User: What surface does this 70-residue minibinder cover on its target, a TfoX N-terminal domain-containing protein from Actinomycetota?

Target: MMPKVSEEAIAEYDAVAAGLESAGVVRGSMFGMPCLKTGKKVLAGMFGDAMTFKLPPEPREKALALPGVEAFDPGMGRPMKEWVVIPLTQSAVWPDYAAEALEYVAG

Starting binder: MRISRRLRRLIRRFYRAYRRGDEAEMRALAAAIDPEELTLDVVERVFRELGNNDDLAPAYMIAYVRSQNQ

The two are predicted to dock like this:
Amino acid sequence: MMPKVSEEAIAEYDAVAAGLESAGVVRGSMFGMPCLKTGKKVLAGMFGDAMTFKLPPEPREKALALPGVEAFDPGMGRPMKEWVVIPLTQSAVWPDYAAEALEYVAG
Amino acid sequence: MRISRRLRRLIRRFYRAYRRGDEAEMRALAAAIDPEELTLDVVERVFRELGNNDDLAPAYMIAYVRSQNQ
């Protein structure tokens, strides 16, 4: 079973999604985890109480400097190069990184 | 990339179940997959052959399978 997502984490995800709705971002689901999509592309997704974001090099390096932020590693010893995991404790930055991810993926 | 025909078939069925929203089939297929046989490269390749454009989906499949009681 994928990790359960807390009510607090879902509320923060919902706020991010709402803030990007006018830019054409829609809510989706990937294996039961809420995600954010533009067109057919996923730009961010929930992973447990954290969110993952697909970022270009400069925002990615900036995010990784924050406490608790790591490159996304699904197991099997290979991190995803362009994806970071930002924990709920840093959710205040989720809207900014969602916007960065949208610009990168739509781009 | 060398994988067993059985594993390749299970990954393909999992992706198709995901596309249908068939959560029960996804759970059943995940229980049949040995998580130690999955690599990101293999799942990415199989998913891409089925038309997948989301690079997050293979990683989430691996996490999904590893989270099952296998």

Reply: It covers a largely hydrophobic patch of strands and loops, including target Met30, Phe31, Met33, Phe47, Phe72, Pro74, Met80 and Trp83, along with the charged Lys54 and Arg78 and the N-terminal Met1 and Met2. The binder's fourth helix supplies most of the contact, while its first and second helices reach target Phe31. All structures and binding effects here are predicted, not measured.

User: Taking the starting binder as the parent, what does the substitution Y60I do?

Reply: It is predicted to leave binding about the same, so the parent stays. Binder Tyr60, in helix 4, lies against target Met30, Phe31, Met33, Phe47 and Phe72, and hydrogen-bonds to Thr52 and the Gly45 and Met46 backbone. Isoleucine keeps the nonpolar contacts without those bonds, suggesting that packing matters more here.

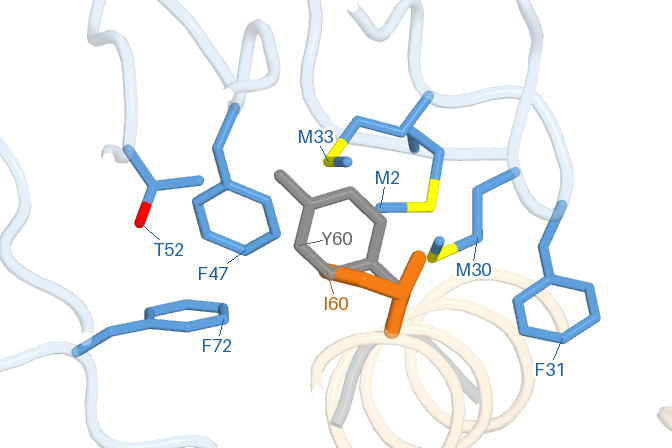
Y60I, with the old side chain gray, the new one orange, and target residues including Met30, Phe47 and Phe72 blue. In every panel, a dashed line is a polar contact in that particular model; only those that persist from model to model count as bonds in the text.

User: What about M26F, D54F and D55W together?

Reply: This mutant is predicted to diminish binding and is dropped. In the parent, binder Met26 touches target Phe31, binder Asp54 touches target Met30, and binder Asp55 forms a salt bridge with target Lys54 and a hydrogen bond to Trp83. The mutant cannot be placed reliably, so lost charge pairing and aromatic crowding are only possible causes.

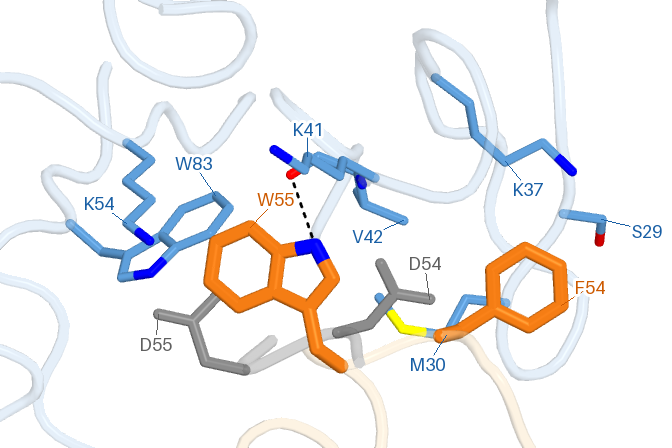
D55W and D54F near target Met30, Val42, Lys54 and Trp83.

User: How does A59D fare?

Reply: Predicted binding is diminished, and the alanine stays. Binder Ala59, in helix 4, nestles against target Phe72, Pro74 and Met80. No dependable bound arrangement emerges with aspartate, plausibly because burying a charge among those nonpolar groups is costly.

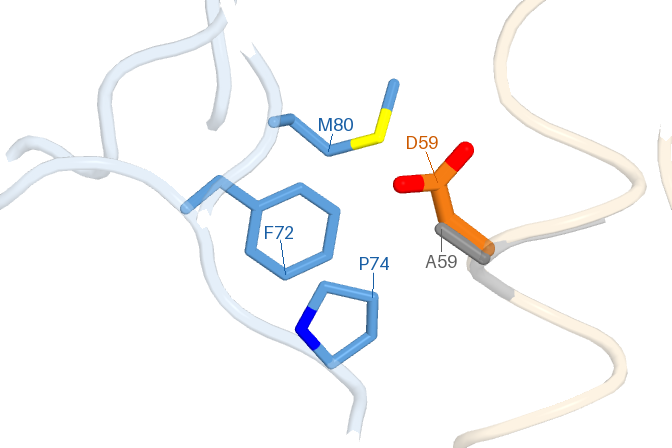
A59D beside target Phe72, Pro74 and Met80.

User: And Y18D, in helix 1?

Reply: It is predicted to boost binding greatly, and this mutant becomes the parent. Binder Tyr18 rests on target Met30 and Phe31, whereas aspartate keeps the Phe31 contact and hydrogen-bonds to its backbone. A short hydrogen-bond acceptor seems to suit this loop better than a large ring. Elsewhere, binder Tyr60 and Ala63 gain contact with target Met46 and Pro74, respectively, although binder Asp41 loses its salt bridge to target Arg78.

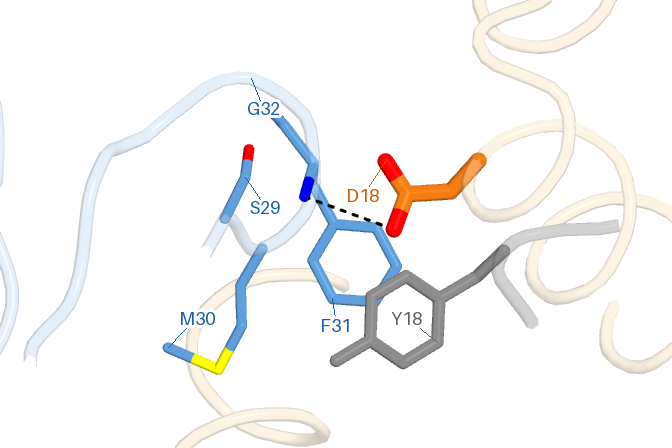
Y18D beside target Ser29, Met30, Phe31 and Gly32.

User: What happens with F14Y, L56S and Y60S?

Reply: Together they are predicted to diminish binding sharply, so none is kept. Binder Phe14 meets target Phe31, while binder Leu56 and Tyr60 between them cover target residues including Met30, Phe72 and Trp83. Small, polar serines would probably leave that patch poorly filled, but the mutant's placement is uncertain and the substitutions' effects cannot be separated.

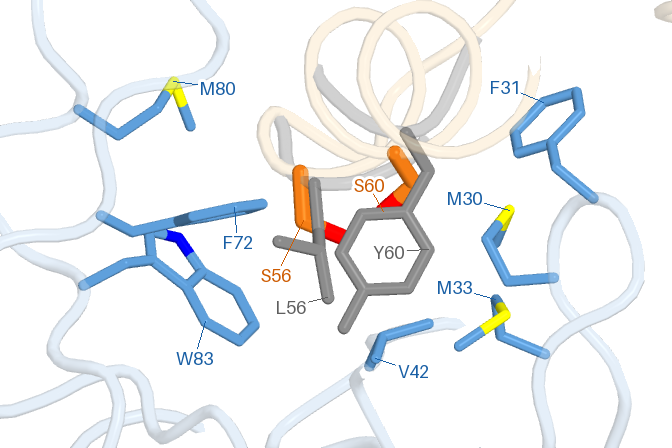
Y60S and L56S among target Met30, Met33, Phe72 and Trp83.

User: What does Q68E do?

Reply: The prediction is a boost in binding, making this the new parent. Binder Gln68, near the end of helix 4, has no lasting target contact, but glutamate leans against target Met1. Neighbouring binder Ser67 also recovers hydrogen bonds to the backbone of target Met1 and Met2. The helix end may therefore hold the target's N-terminus more steadily.

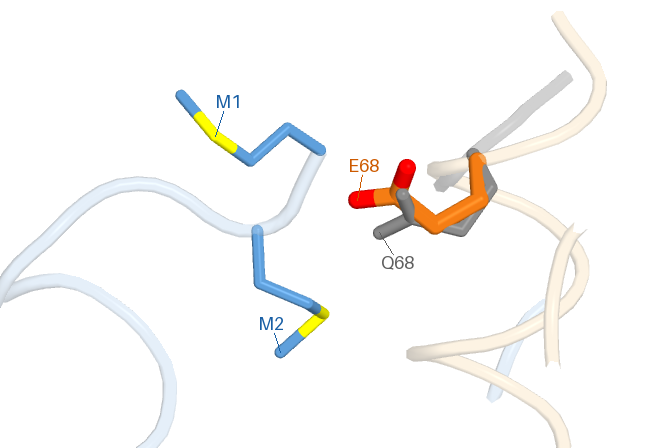
Q68E next to target Met1 and Met2.

User: How about F14Y alone?

Reply: It is predicted to diminish binding greatly and is discarded. Both phenylalanine and tyrosine at this helix 1 position touch target Phe31, so the contacts do not explain the loss. The added hydroxyl may fit poorly in nonpolar surroundings.

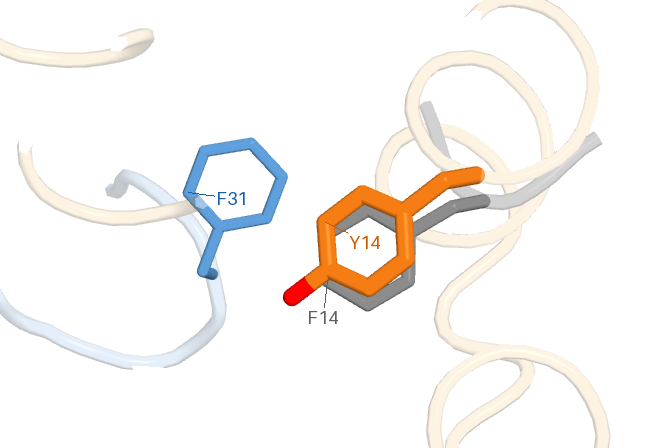
F14Y beside target Phe31.

User: And M26F alone?

Reply: Binding is predicted to diminish steeply, so methionine stays. Binder Met26, in helix 2, and its replacement both contact target Phe31. Elsewhere, binder Leu40, Ala63 and Ser67 lose packing against target Met76, Pro74 and Met1, respectively, though the salt bridge to target Arg78 returns. Perhaps a rigid ring shifts the binder where flexible methionine adapts.

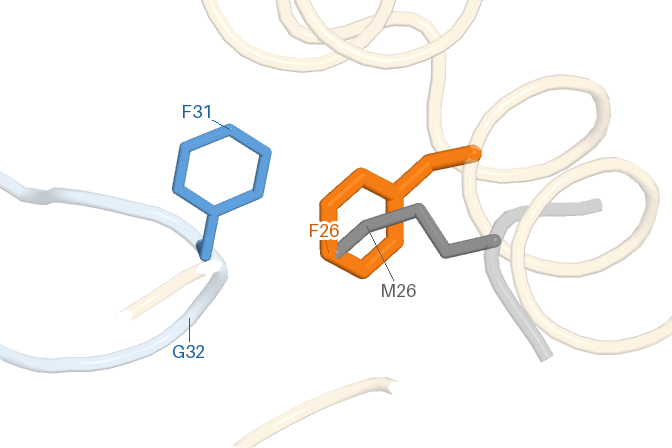
M26F near target Phe31 and Gly32.

User: What comes of D18Y?

Reply: This reversal is predicted to diminish binding strongly, and the parent keeps Asp18. Tyrosine regains contact with target Met30 but gives up the hydrogen bond to the Phe31 backbone. Binder Tyr60 and Ala63 also lose the packing that came with aspartate, suggesting that position 18 influences how helix 4 sits.

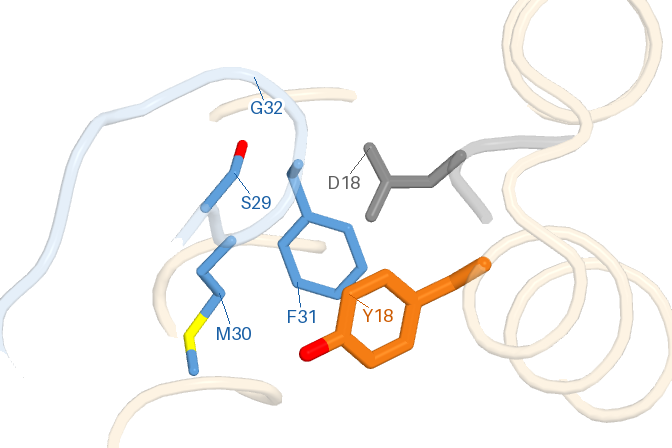
D18Y alongside target Ser29, Met30, Phe31 and Gly32.

User: What is the effect of S67L?

Reply: Predicted binding is essentially unchanged, and serine stays. Like binder Ser67, leucine touches target Met1 and Met2 and makes a backbone-to-backbone hydrogen bond with Met1. It lacks the bond to the target Met2 backbone, which appears dispensable or offset by leucine's larger nonpolar surface.

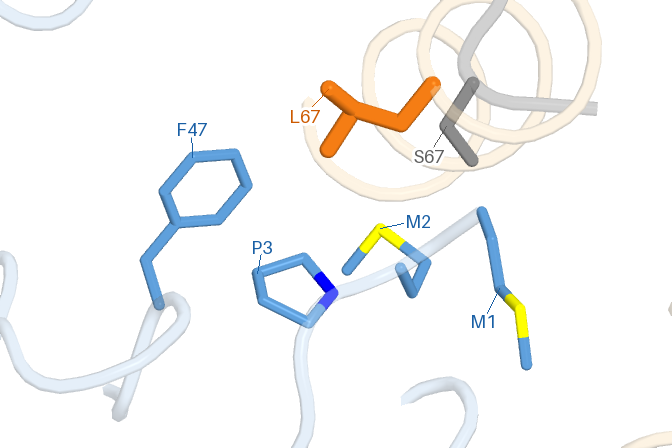
S67L with target Met1, Met2, Pro3 and Phe47.

User: What about F14L, P58A and N69H together?

Reply: They are predicted to boost binding, and all pass into the parent. Binder Leu14 touches target Phe31 as phenylalanine does, while binder positions 58 and 69, in helix 4, have no persistent target contact before or after. Binder Leu40 and Asp55 gain contact with target Met80, and binder Asp18 with target Met30, while binder Tyr60 leaves target Phe31. Leucine may fit better, or removing proline may steady the helix, but no single substitution can be credited.

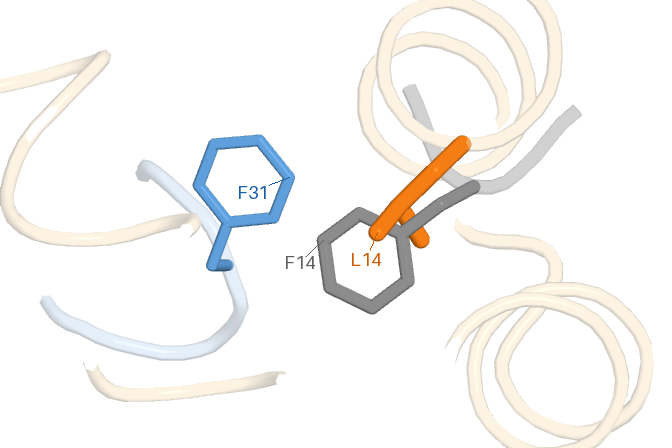
F14L beside target Phe31.

User: How does L14I compare?

Reply: Little change in binding is predicted, so leucine remains. Both side chains contact target Phe31, consistent with a site that accepts nonpolar groups of somewhat different shape.

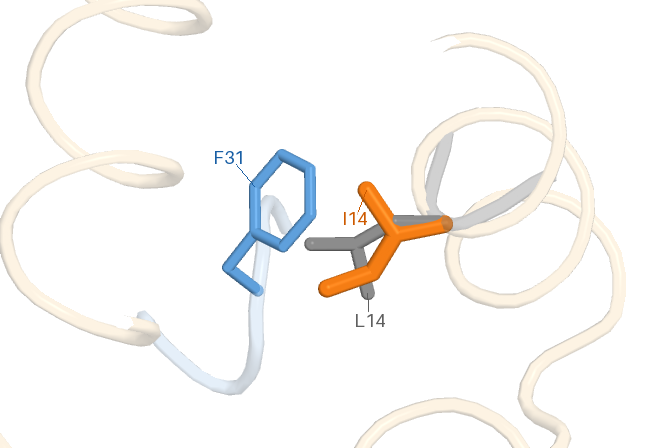
L14I next to target Phe31.

User: And L40I, D55Y and E68D?

Reply: This mutant is predicted to diminish binding greatly and is set aside. Binder position 40, in helix 3, moves from target Met80 to Met76. Binder Tyr55 hydrogen-bonds to target Arg78 but forfeits aspartate's salt bridge with target Lys54 and its contacts with Trp83. Binder Asp68, shorter than glutamate, loses the parent's hydrogen bond to the target Met1 backbone. Any of these could contribute.

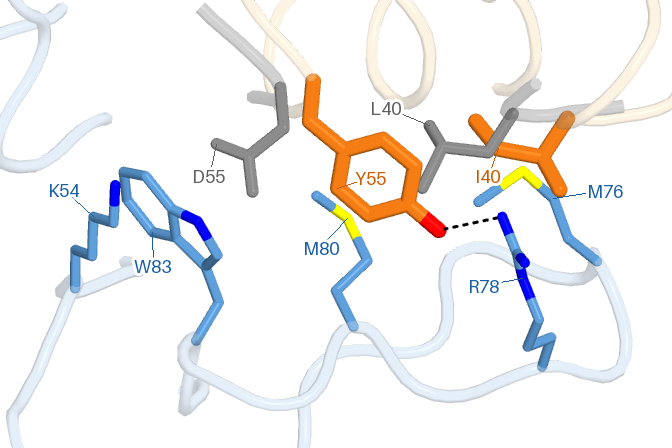
D55Y and L40I among target Lys54, Met76, Arg78, Met80 and Trp83.

User: What do D18F, D55P and L56I do?

Reply: Diminished binding is predicted, so the parent stands. Binder Phe18 spreads over target Ser29, Met30 and Phe31 without the backbone hydrogen bond. Binder Pro55 only grazes target Met80, losing Lys54 and Trp83, while binder Ile56 keeps leucine's partners and adds target Val42. The lost polar interactions plausibly outweigh the extra packing.

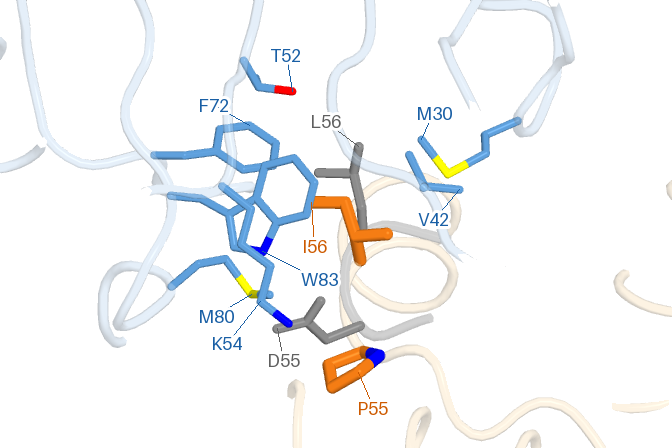
L56I and D55P near target Val42, Lys54, Phe72 and Trp83.

User: How do F47W, Y60I and E68D fare?

Reply: The combination is predicted to diminish binding severely and is not kept. Binder Trp47, in helix 3, touches target Phe31 just as the parent's phenylalanine does. Binder Ile60 loses the hydrogen bonds to target Met46 and Thr52, and binder Asp68 merely brushes target Met1. Since Y60I alone is about neutral in the starting binder, tryptophan's bulk or the shortened acid may be responsible, though tyrosine could matter more in this parent.

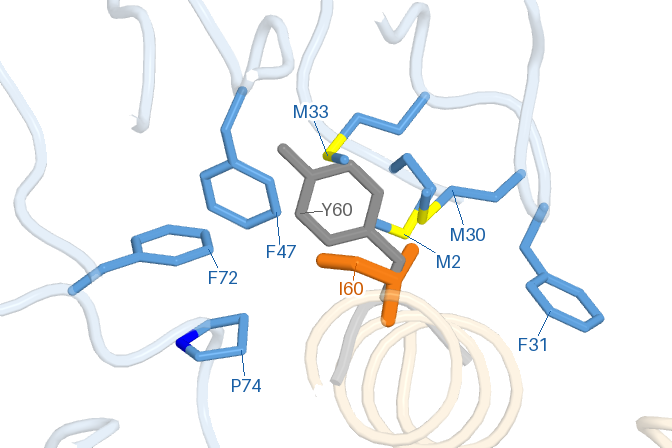
Y60I among target Met30, Met33, Phe47, Phe72 and Pro74.

User: What does D18Y do in this parent?

Reply: Here too it is predicted to diminish binding greatly, and aspartate stays. Tyrosine hydrogen-bonds to the backbone of target Ser29 instead of Phe31. Binder Leu14 and Phe47 lose contact with target Phe31, and binder Tyr60 gains that contact but loses its bond to target Thr52. The ring appears to disturb the fit around this loop.

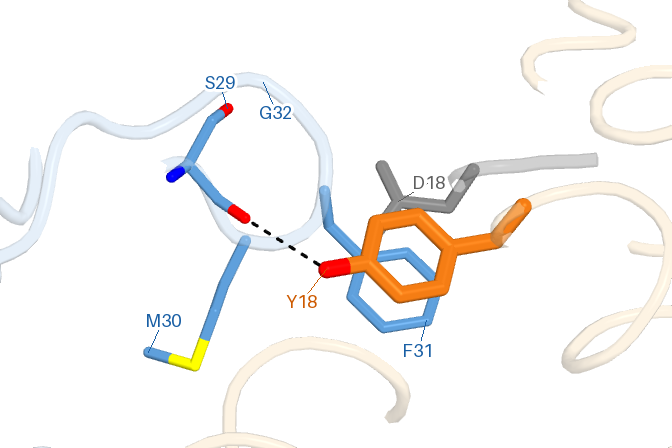
D18Y beside target Ser29, Met30, Phe31 and Gly32.

User: What about A63K?

Reply: Binding is predicted to hold roughly level, so alanine remains. Binder Ala63, in helix 4, touches target Phe47, and lysine's long chain also reaches target Met2 and Met76. Binder Asp41 and Glu44 gain salt bridges to target Arg78, but some packing against target Met30, Phe31 and Pro74 disappears. The gains and losses may cancel.

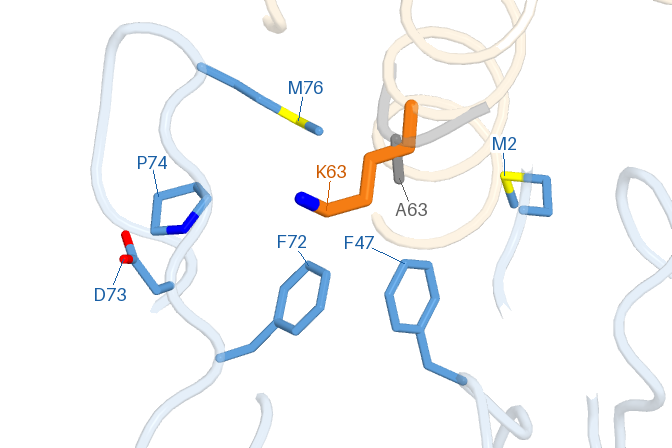
A63K near target Met2, Phe47, Pro74 and Met76.

User: Which design is best overall?

Reply: It is the binder carrying F14L, Y18D, P58A, Q68E and N69H, which together are predicted to boost binding greatly over the start, with a confidently modelled interface.

Final binder: MRISRRLRRLIRRLYRADRRGDEAEMRALAAAIDPEELTLDVVERVFRELGNNDDLAAAYMIAYVRSEHQ

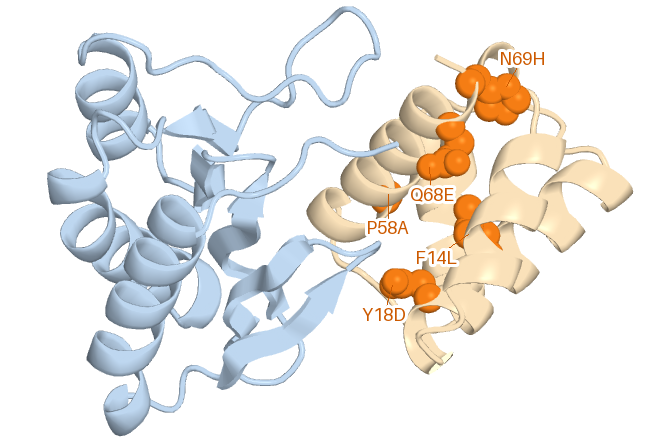
The whole final complex, with the target pale blue, the binder pale orange and side chains that differ from the start as orange spheres.

User: What does this target want from a binder?

Reply: The predictions favor a close nonpolar fit with well-placed acidic side chains. The clearest preference is aspartate at binder position 18, hydrogen-bonded to the target Phe31 backbone. Binder Leu14, Met26, Phe47, Met61 and Tyr64 surround that same residue, with isoleucine also acceptable at 14.

Along helix 4, they favor hydrophobic side chains at binder positions 56 and 60 over target Met30 and Phe72, and alanine over aspartate at 59. Glutamate is favored at 68, where it reaches target Met1. Binder Asp55, paired with target Lys54 and Trp83, looks worth keeping, although its replacements appear only alongside other substitutions. Binder positions 63 and 67 tolerate lysine and leucine, respectively, without benefit.

The predictions argue against tyrosine at binder position 14 or 18, phenylalanine at 26 and a negative charge at 59. Less certainly, they disfavor serines at 56 and 60 and shortening the acid at 68.